Side-chain changes in a minibinder against a Nitrososphaera SCP2 domain protein

The target was an SCP2 domain-containing protein from Nitrososphaera, and the sequence used may be just one domain of it. The site was a lysine-rich surface made of strands, loops and a short stretch of helix.

Target sequence: MSNQNIFQAFEEAKKASGKFLKLAPGERRTLQFNVNRIEIADSEFEGKKTGGKSIHFTVIDPKEPQAEKVLSMGVKKADAIMALLKAGKNLLDIQKIGSGKDSQFIAIPL

Starting minibinder, 71 residues: SREEEKARRILELFEEHDPSDIIDFLVKAAKNKGDEELARRLKRRLRRTGRGNSEEEAVRIVAEALREIEQ

Folding the sequences together gives this model.
């Protein structure tokens, strides 16, 4: 219990400190998607649920394979990525276009 | 400012979620105050935010919306 809790706490802290992958506008990344770890999350603002939902993709940048990250986006923005994942294309070149409300992700299978 | 920090968080939510849900959340806060005119103005203003705006302009628009909701 105590040793497992310490190691578990260390692993949770490591994940929390680098959990989300943030792409700058225009940034491109090659990402390996884990199709077995796709989650839908609720949105909160100042402790209140907004009613918004996001899709969370667990991804690995092959150049940093020890660091699983979460790529998050509005569910409606994920259509192209979901189509590629359903087609068995799990290694994708992702580019963020723009920022804010109208941001989009372009996905190209590799 | 405090409203600008909140506005930047709202802009992150726009990227992480479907924007219409976030806009409806803010508009509902205005409706909960009983201010239907504010709700209509905010919905129109927030729906136009993003395309053609600089980041700082978007922050100002959302921050002003938050101030109006809190008044």
């Amino acid at each position: 219990m105590s040793n497992q809790n310490i190691f578990q706490a260390f692993e949770e802290a490591k994940k929390a400190s680098g959990k989300f992958l943030k792409l700058a506008p225009g940034e491109r990344r090659t990402l390996q998607f884990n199709v077995n770890r796709i989650e839908i999350a609720d949105s909160e603002f100042e402790g209140k649920k907004t009613g918004g939902k996001s899709i969370h993709f667990t991804v690995i940048d092959p150049k940093e394979p020890q660091a699983e990250k979460v790529l998050s986006m509005g569910v409606k923005k994920a259509d192209a990525i979901m189509a590629l994942l359903k087609a068995g294309k799990n290694l994708l070149d992702i580019q963020k276009i723009g920022s804010g409300k109208d941001s989009q992700f372009i996905a190209i299978p590799l | 400012s405090r409203e600008e920090e909140k506005a930047r968080r709202i802009l992150e939510l726009f990227e992480e979620h479907d924007p219409s849900d976030i806009i409806d959340f803010l508009v509902k806060a205005a409706k909960n105050k009983g201010d239907e005119e504010l709700a209509r103005r905010l919905k129109r203003r927030l729906r136009r935010t993003g395309r053609g705006n600089s980041e700082e302009e978007a922050v100002r628009i959302v921050a002003e919306a938050l101030r109006e909701i809190e008044q």

Every structure and binding verdict here came from computation, not experiment. In the starting model, the binder's first two helices gathered around target F45, while the loop between them ran past target G74 and G100. Each design was made from and compared with the best one so far, called the reference.

1. D21→Q changed an aspartate in binder helix 2 that lay against target G51 and G52. The prediction was that this was probably a worse binder. The glutamine could not be placed reliably, but a longer side chain may have fitted poorly so close to the target's backbone.

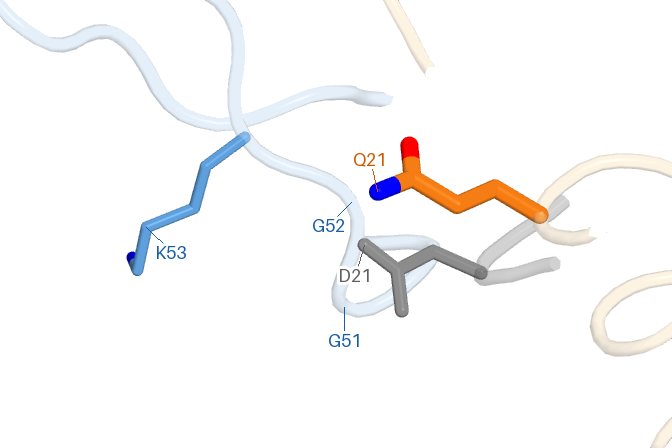
D21→Q overlaid on the reference pose near target G51, G52 and K53, with the old side chain gray, the new one orange and target residues blue. Only one of the repeated predictions is pictured each time, with dashes for its possible hydrogen bonds; the discussion ignores those that don't recur across predictions.

2. E16→D shortened a binder loop residue that formed a salt bridge with target K22 and a backbone hydrogen bond with target G74. The predicted outcome for engagement of the target was a loss. No dependable pose emerged. With the binder seated as it was, aspartate may have fallen short of the lysine.

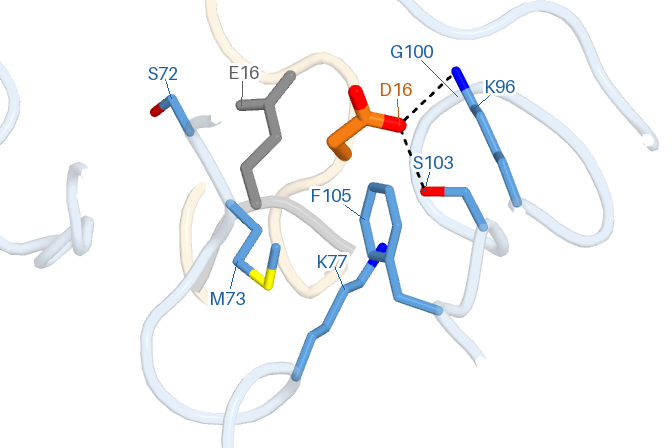
E16→D among target residues including M73, K96, S103 and F105.

3. T49→Q replaced a threonine in binder helix 3 whose backbone hydrogen-bonded to target K101. Under this change, the interface was expected to become weaker. The docking was uncertain, and a contact made through the backbone did not explain why the side chain mattered.

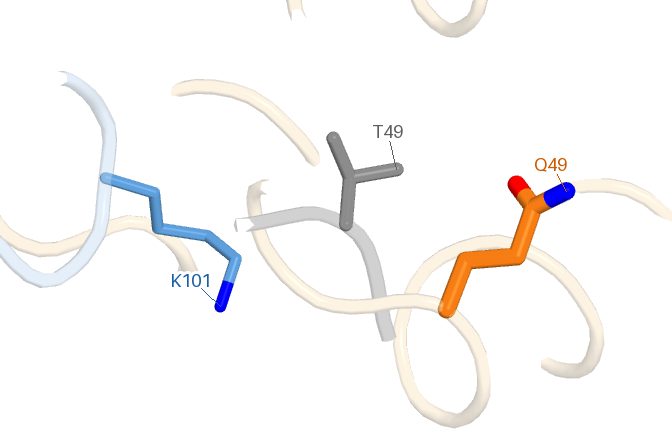
T49→Q overlaid on the reference pose beside target K101.

4. N32→E added a negative charge to binder helix 2, where the asparagine had no consistent target contact. This was modelled as probably a better binder, and it became the reference. The glutamate had no consistent partner in this model either, though general attraction to the lysine-rich site may have helped.

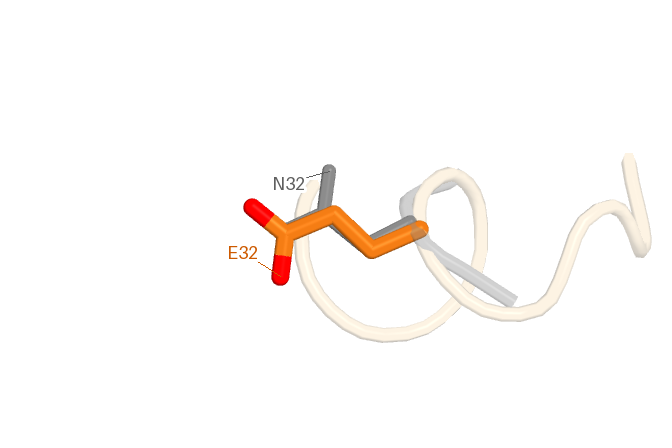
N32→E, with no target residue near enough to be drawn.

5. R51→K kept the positive charge of a binder loop residue that only grazed target D102. The computed outcome was a large loss of engagement. The model did not settle on a pose, and so faint an original contact could not account for the size of the drop.

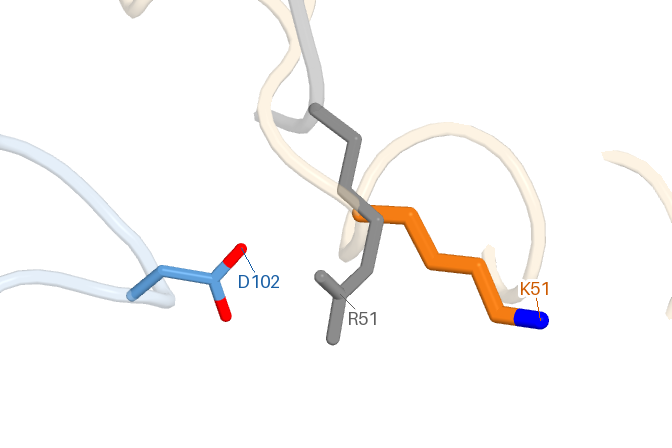
R51→K overlaid on the reference pose beside target D102.

6. D18→L and G50→Y changed two binder loops at once. The aspartate had rested on target G74 and K76, hydrogen-bonding to the latter's backbone, while the glycine had brushed target D102. Under the pair, the interface was predicted to become much weaker. Neither new residue could be located with confidence, and either larger side chain might have crowded the interface.

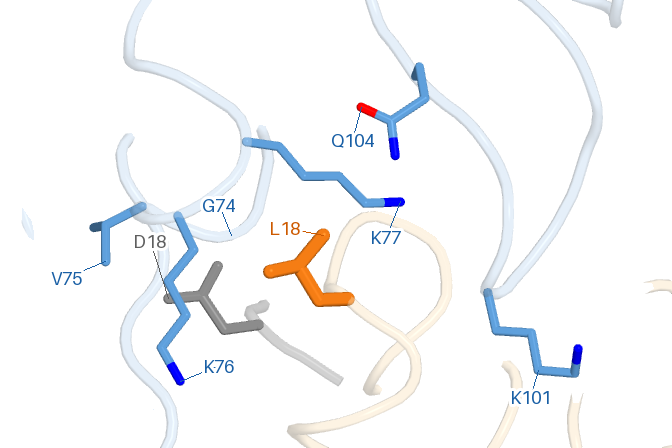
D18→L near target G74, V75, K76 and K77.

7. H17→E put an acid in place of the binder loop histidine that nestled against target S43, G52, K53 and S54. By computation, this was probably a far worse binder. There was no trustworthy pose to inspect. The flat ring presumably fitted this patch in a way glutamate could not, despite the nearby positive charge.

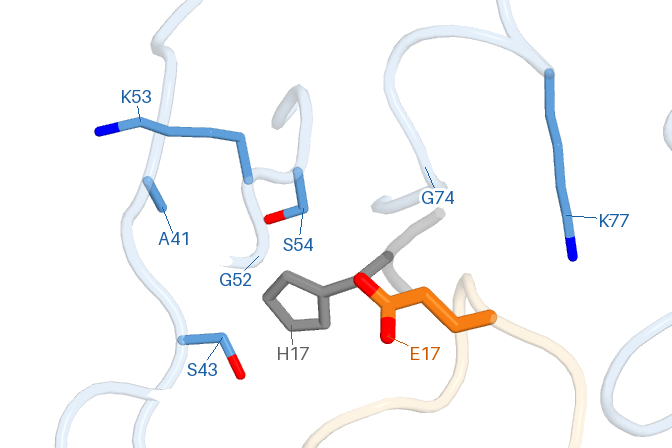
H17→E overlaid on the reference pose near target S43, G52, K53 and S54.

8. D18→Y, made alone, put an aromatic ring where the binder's aspartate met target G74 and K76. The predicted outcome for engagement was a large loss, with no clear docking arrangement. Taken with design 6, this suggested that the position had little room for bulk.

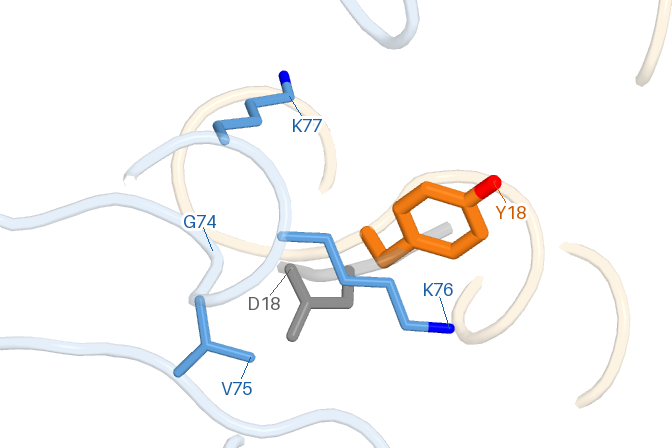
D18→Y beside target G74, V75, K76 and K77.

9. E15→S trimmed a binder loop glutamate that paired with target K96, lay along target S99 and G100, and hydrogen-bonded to that glycine's backbone. With serine, the modelled interface became much weaker. Its contacts were unresolved, but a short, neutral side chain probably lacked both the reach and the charge to hold a lysine.

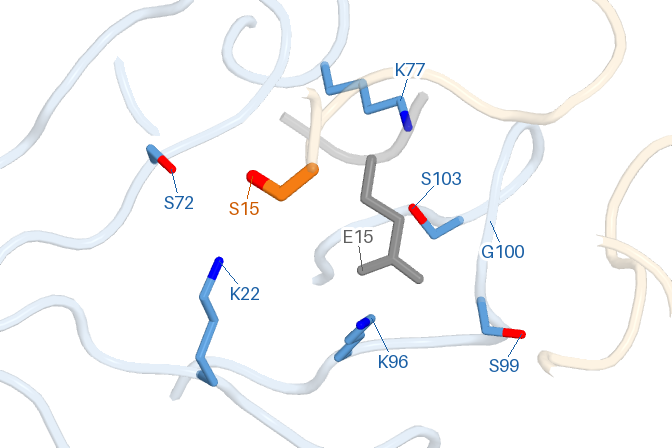
E15→S overlaid on the reference pose near target K22, K96, S99 and G100.

10. D21→E lengthened the binder aspartate next to target G52 while keeping its charge. It was predicted to be a far worse binder and gave no reliable pose. Since glutamine had also lost ground here, the extra length was a likelier problem than charge.

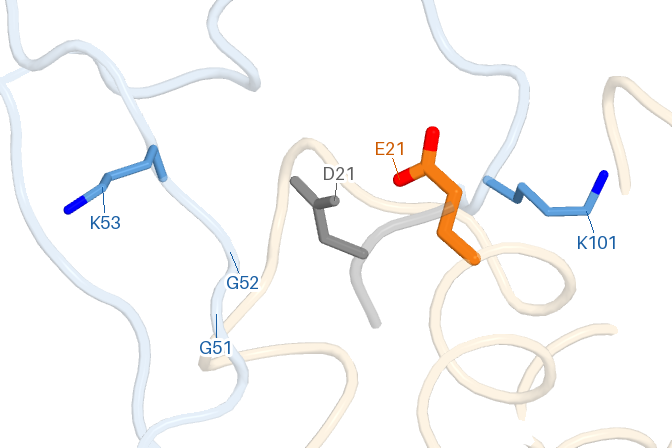
D21→E overlaid on the reference pose near target G51, G52, K53 and K101.

11. A29→L and G50→L introduced two leucines. The alanine, in binder helix 2, had no regular target contact, and the loop glycine only skimmed target D102. The computed outcome for engagement was a large improvement, and both changes were carried forward. Binder L29 lay against target K48 and binder L50 against target K101, plausibly using the hydrocarbon stems of those lysines. The pose also shifted. Binder R9 gained a salt bridge to target E46, and binder L13 and F14 reached target S43 and T50, respectively. Binder F14 gave up target K77 and K101, and binder K6 lost its packing against target E46. Neither leucine could be credited alone.

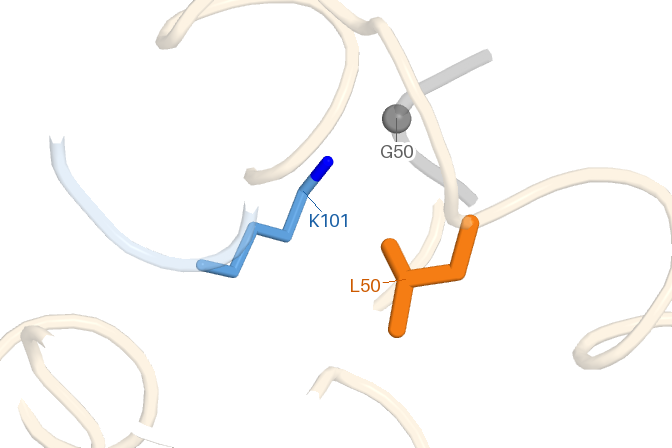
G50→L beside target K101, with the previous binder overlaid on the new pose.

12. F25→N replaced an aromatic residue of binder helix 2 that sat against target F45 and T50. Under this change, the interface was expected to become much weaker. No convincing complex was obtained. A small polar amide probably could not replace the ring in the hydrophobic cluster around the target's phenylalanine.

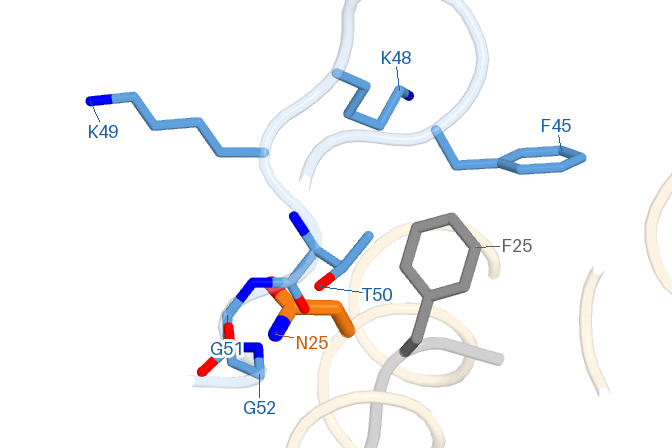
F25→N overlaid on the reference pose near target F45, K48, K49 and T50.

13. L50→A cut back the binder leucine that leaned on target K101. The model marked it as probably a worse binder. The alanine's backbone hydrogen-bonded to that lysine, but the leucine's packing was gone, and binder I22 lost contact with the lysine too. This suggested that the larger nonpolar side chain helped hold it in place.

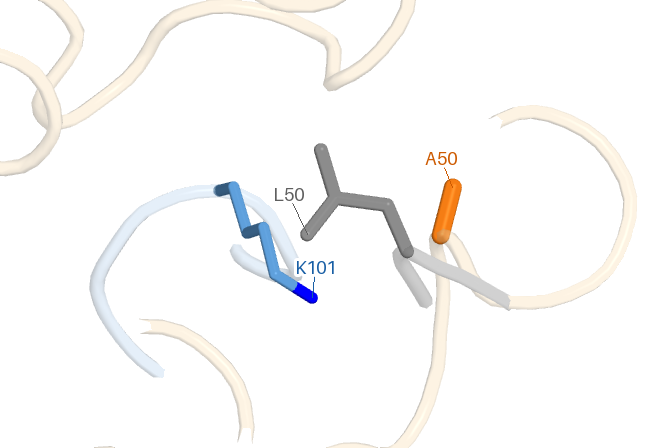
L50→A beside target K101.

14. K6→R was combined with L50→A. The lysine, in binder helix 1, had touched target F45 and formed a salt bridge with target E46, while the leucine had covered target K101. The predicted outcome for engagement was essentially no change, so the reference stayed. Arginine kept both contacts, and alanine again made its backbone hydrogen bond. Binder H17 gained target G52, while binder R9 lost its salt bridge and binder I22 lost target K101. Comparison with design 13 suggested that arginine offset the cost of alanine.

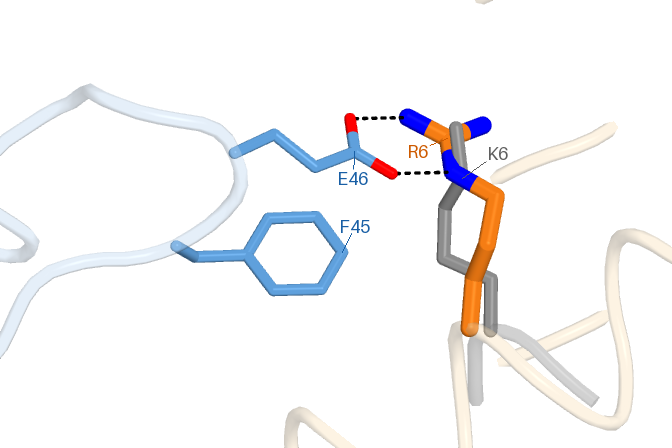
K6→R beside target F45 and E46.

15. E16→D was tried again on the current reference. Here the binder's glutamate touched target M73, paired with target K96, and hydrogen-bonded to target S103 and, backbone to backbone, target G74. Under this change, the interface was predicted to become stronger, and the design became the reference. Aspartate kept those contacts, adding packing against target F105 and a backbone hydrogen bond with target G100. Binder H17 gained a backbone hydrogen bond to target K77, and binder D21 met target G52. The residue had different partners than in design 2, and among these a shorter acid may have drawn the loop closer.

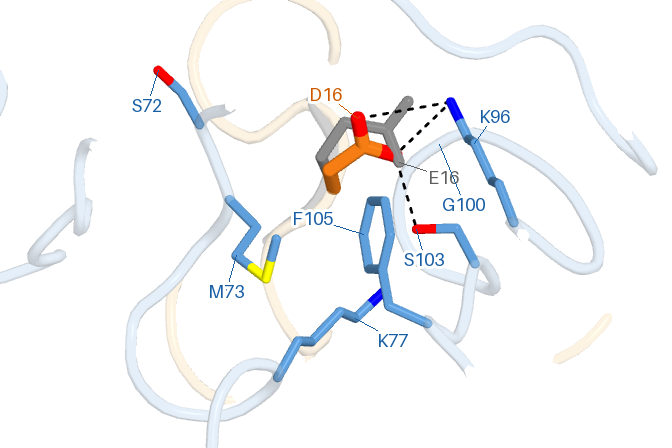
E16→D surrounded by target M73, K77, K96, G100, S103 and F105.

16. D16→L put a similarly branched but nonpolar side chain in place of the binder aspartate that engaged target K96 and S103, next to target M73 and F105. This was computed to be, in all likelihood, a far worse binder. Its placement was uncertain, but hydrophobic neighbours apparently could not compensate for removing the salt bridge and side-chain hydrogen bond.

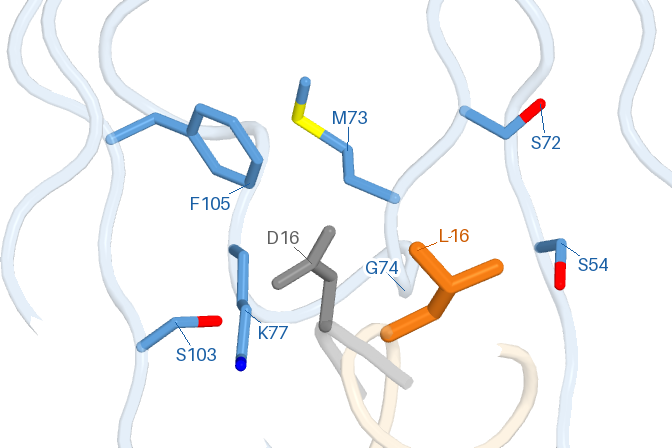
D16→L near target M73, G74, S103 and F105.

17. D18→A and D24→S removed two binder acids. The first, in the loop, had rested against target K76, and the second, in helix 2, had formed a salt bridge with it. The modelled outcome for engagement was about even, and neither change was kept. Alanine still touched that lysine, serine had no lasting contact, and binder H17 lost target K53. Both charges seemed dispensable in this setting, perhaps because other binder residues also held target K76.

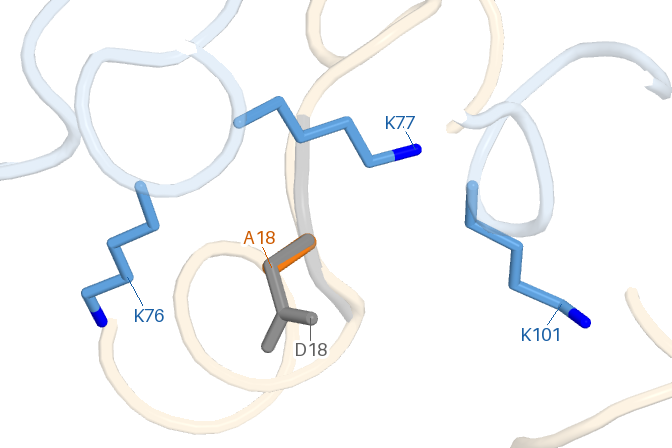
D18→A near target K76, K77 and K101.

18. L11→G removed a side chain in binder helix 1 that made only glancing contact with target K101. With glycine, the interface was expected to become much weaker, and no pose could be trusted. The contact hardly explained this. Glycine may instead have destabilized the helix or left a gap in the binder's own packing.

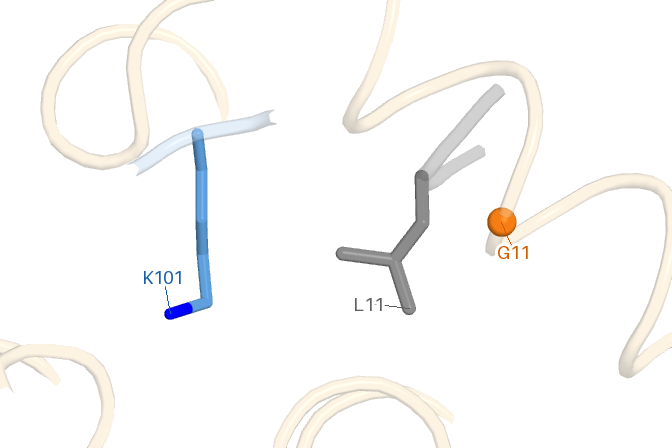
L11→G overlaid on the reference pose beside target K101.

19. S20→D placed an acid early in binder helix 2, where serine hydrogen-bonded to target K76. The prediction was that this was probably a neutral change, and the reference stayed. Aspartate only brushed the lysine, so a loose charge attraction may have balanced the lost hydrogen bond.

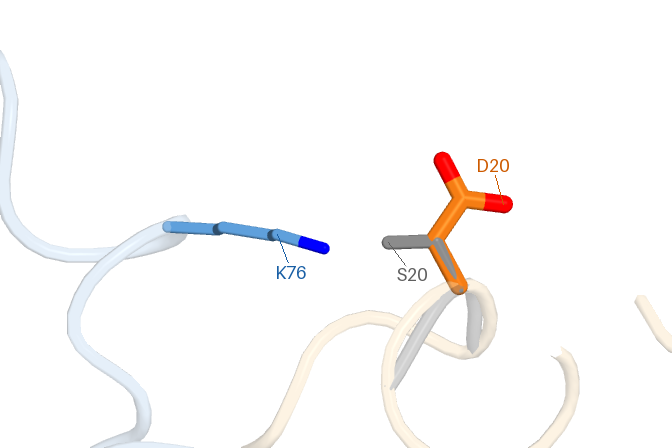
S20→D beside target K76.

The best overall was design 15, carrying E16→D, A29→L, N32→E and G50→L. It was predicted to bind far better than the start, and its interface was modelled with confidence.

Final sequence: SREEEKARRILELFEDHDPSDIIDFLVKLAKEKGDEELARRLKRRLRRTLRGNSEEEAVRIVAEALREIEQ

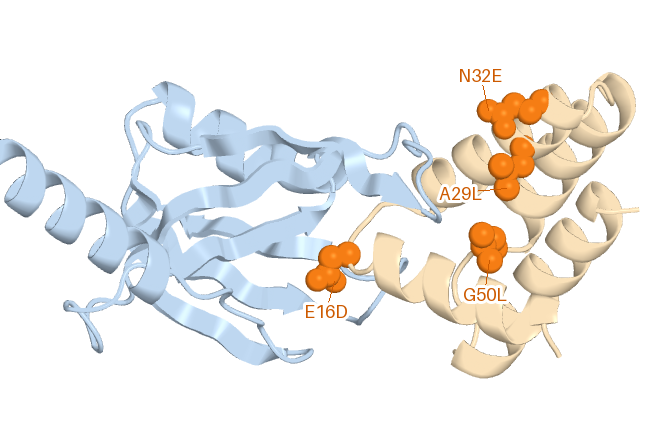
The whole final complex, with the target pale blue, the binder pale orange and the side chains that differ from the start as orange spheres.

The predictions favored a closely fitted polar loop at binder positions 15 to 17. In the final pose, that meant glutamate at 15 pairing with target K22, aspartate at 16 engaging target K96 and S103, and histidine at 17 against target K53, S54 and G74. The preference for the shorter acid at 16 appeared to depend on the pose.

They also favored nonpolar cover for target F45, supplied by binder F25, I10 and L13, with basic residues at binder 6 and 9 pairing with target E46. The target's lysines offered packing surfaces as well as charges: binder L29 lay against target K48 while binder E32 formed a salt bridge with it, and binder P19, I22 and L50 gathered around target K101.

The changes to avoid, by these predictions, were bulk at binder 18, longer side chains at 21, loss of the acids at 15 and 16, and loss of the rings at 17 and 25. Binder L11, T49 and R51 were also best retained despite their sparse contacts. Small side chains at binder 18, 20 and 24, facing target K76, left the most room for variation.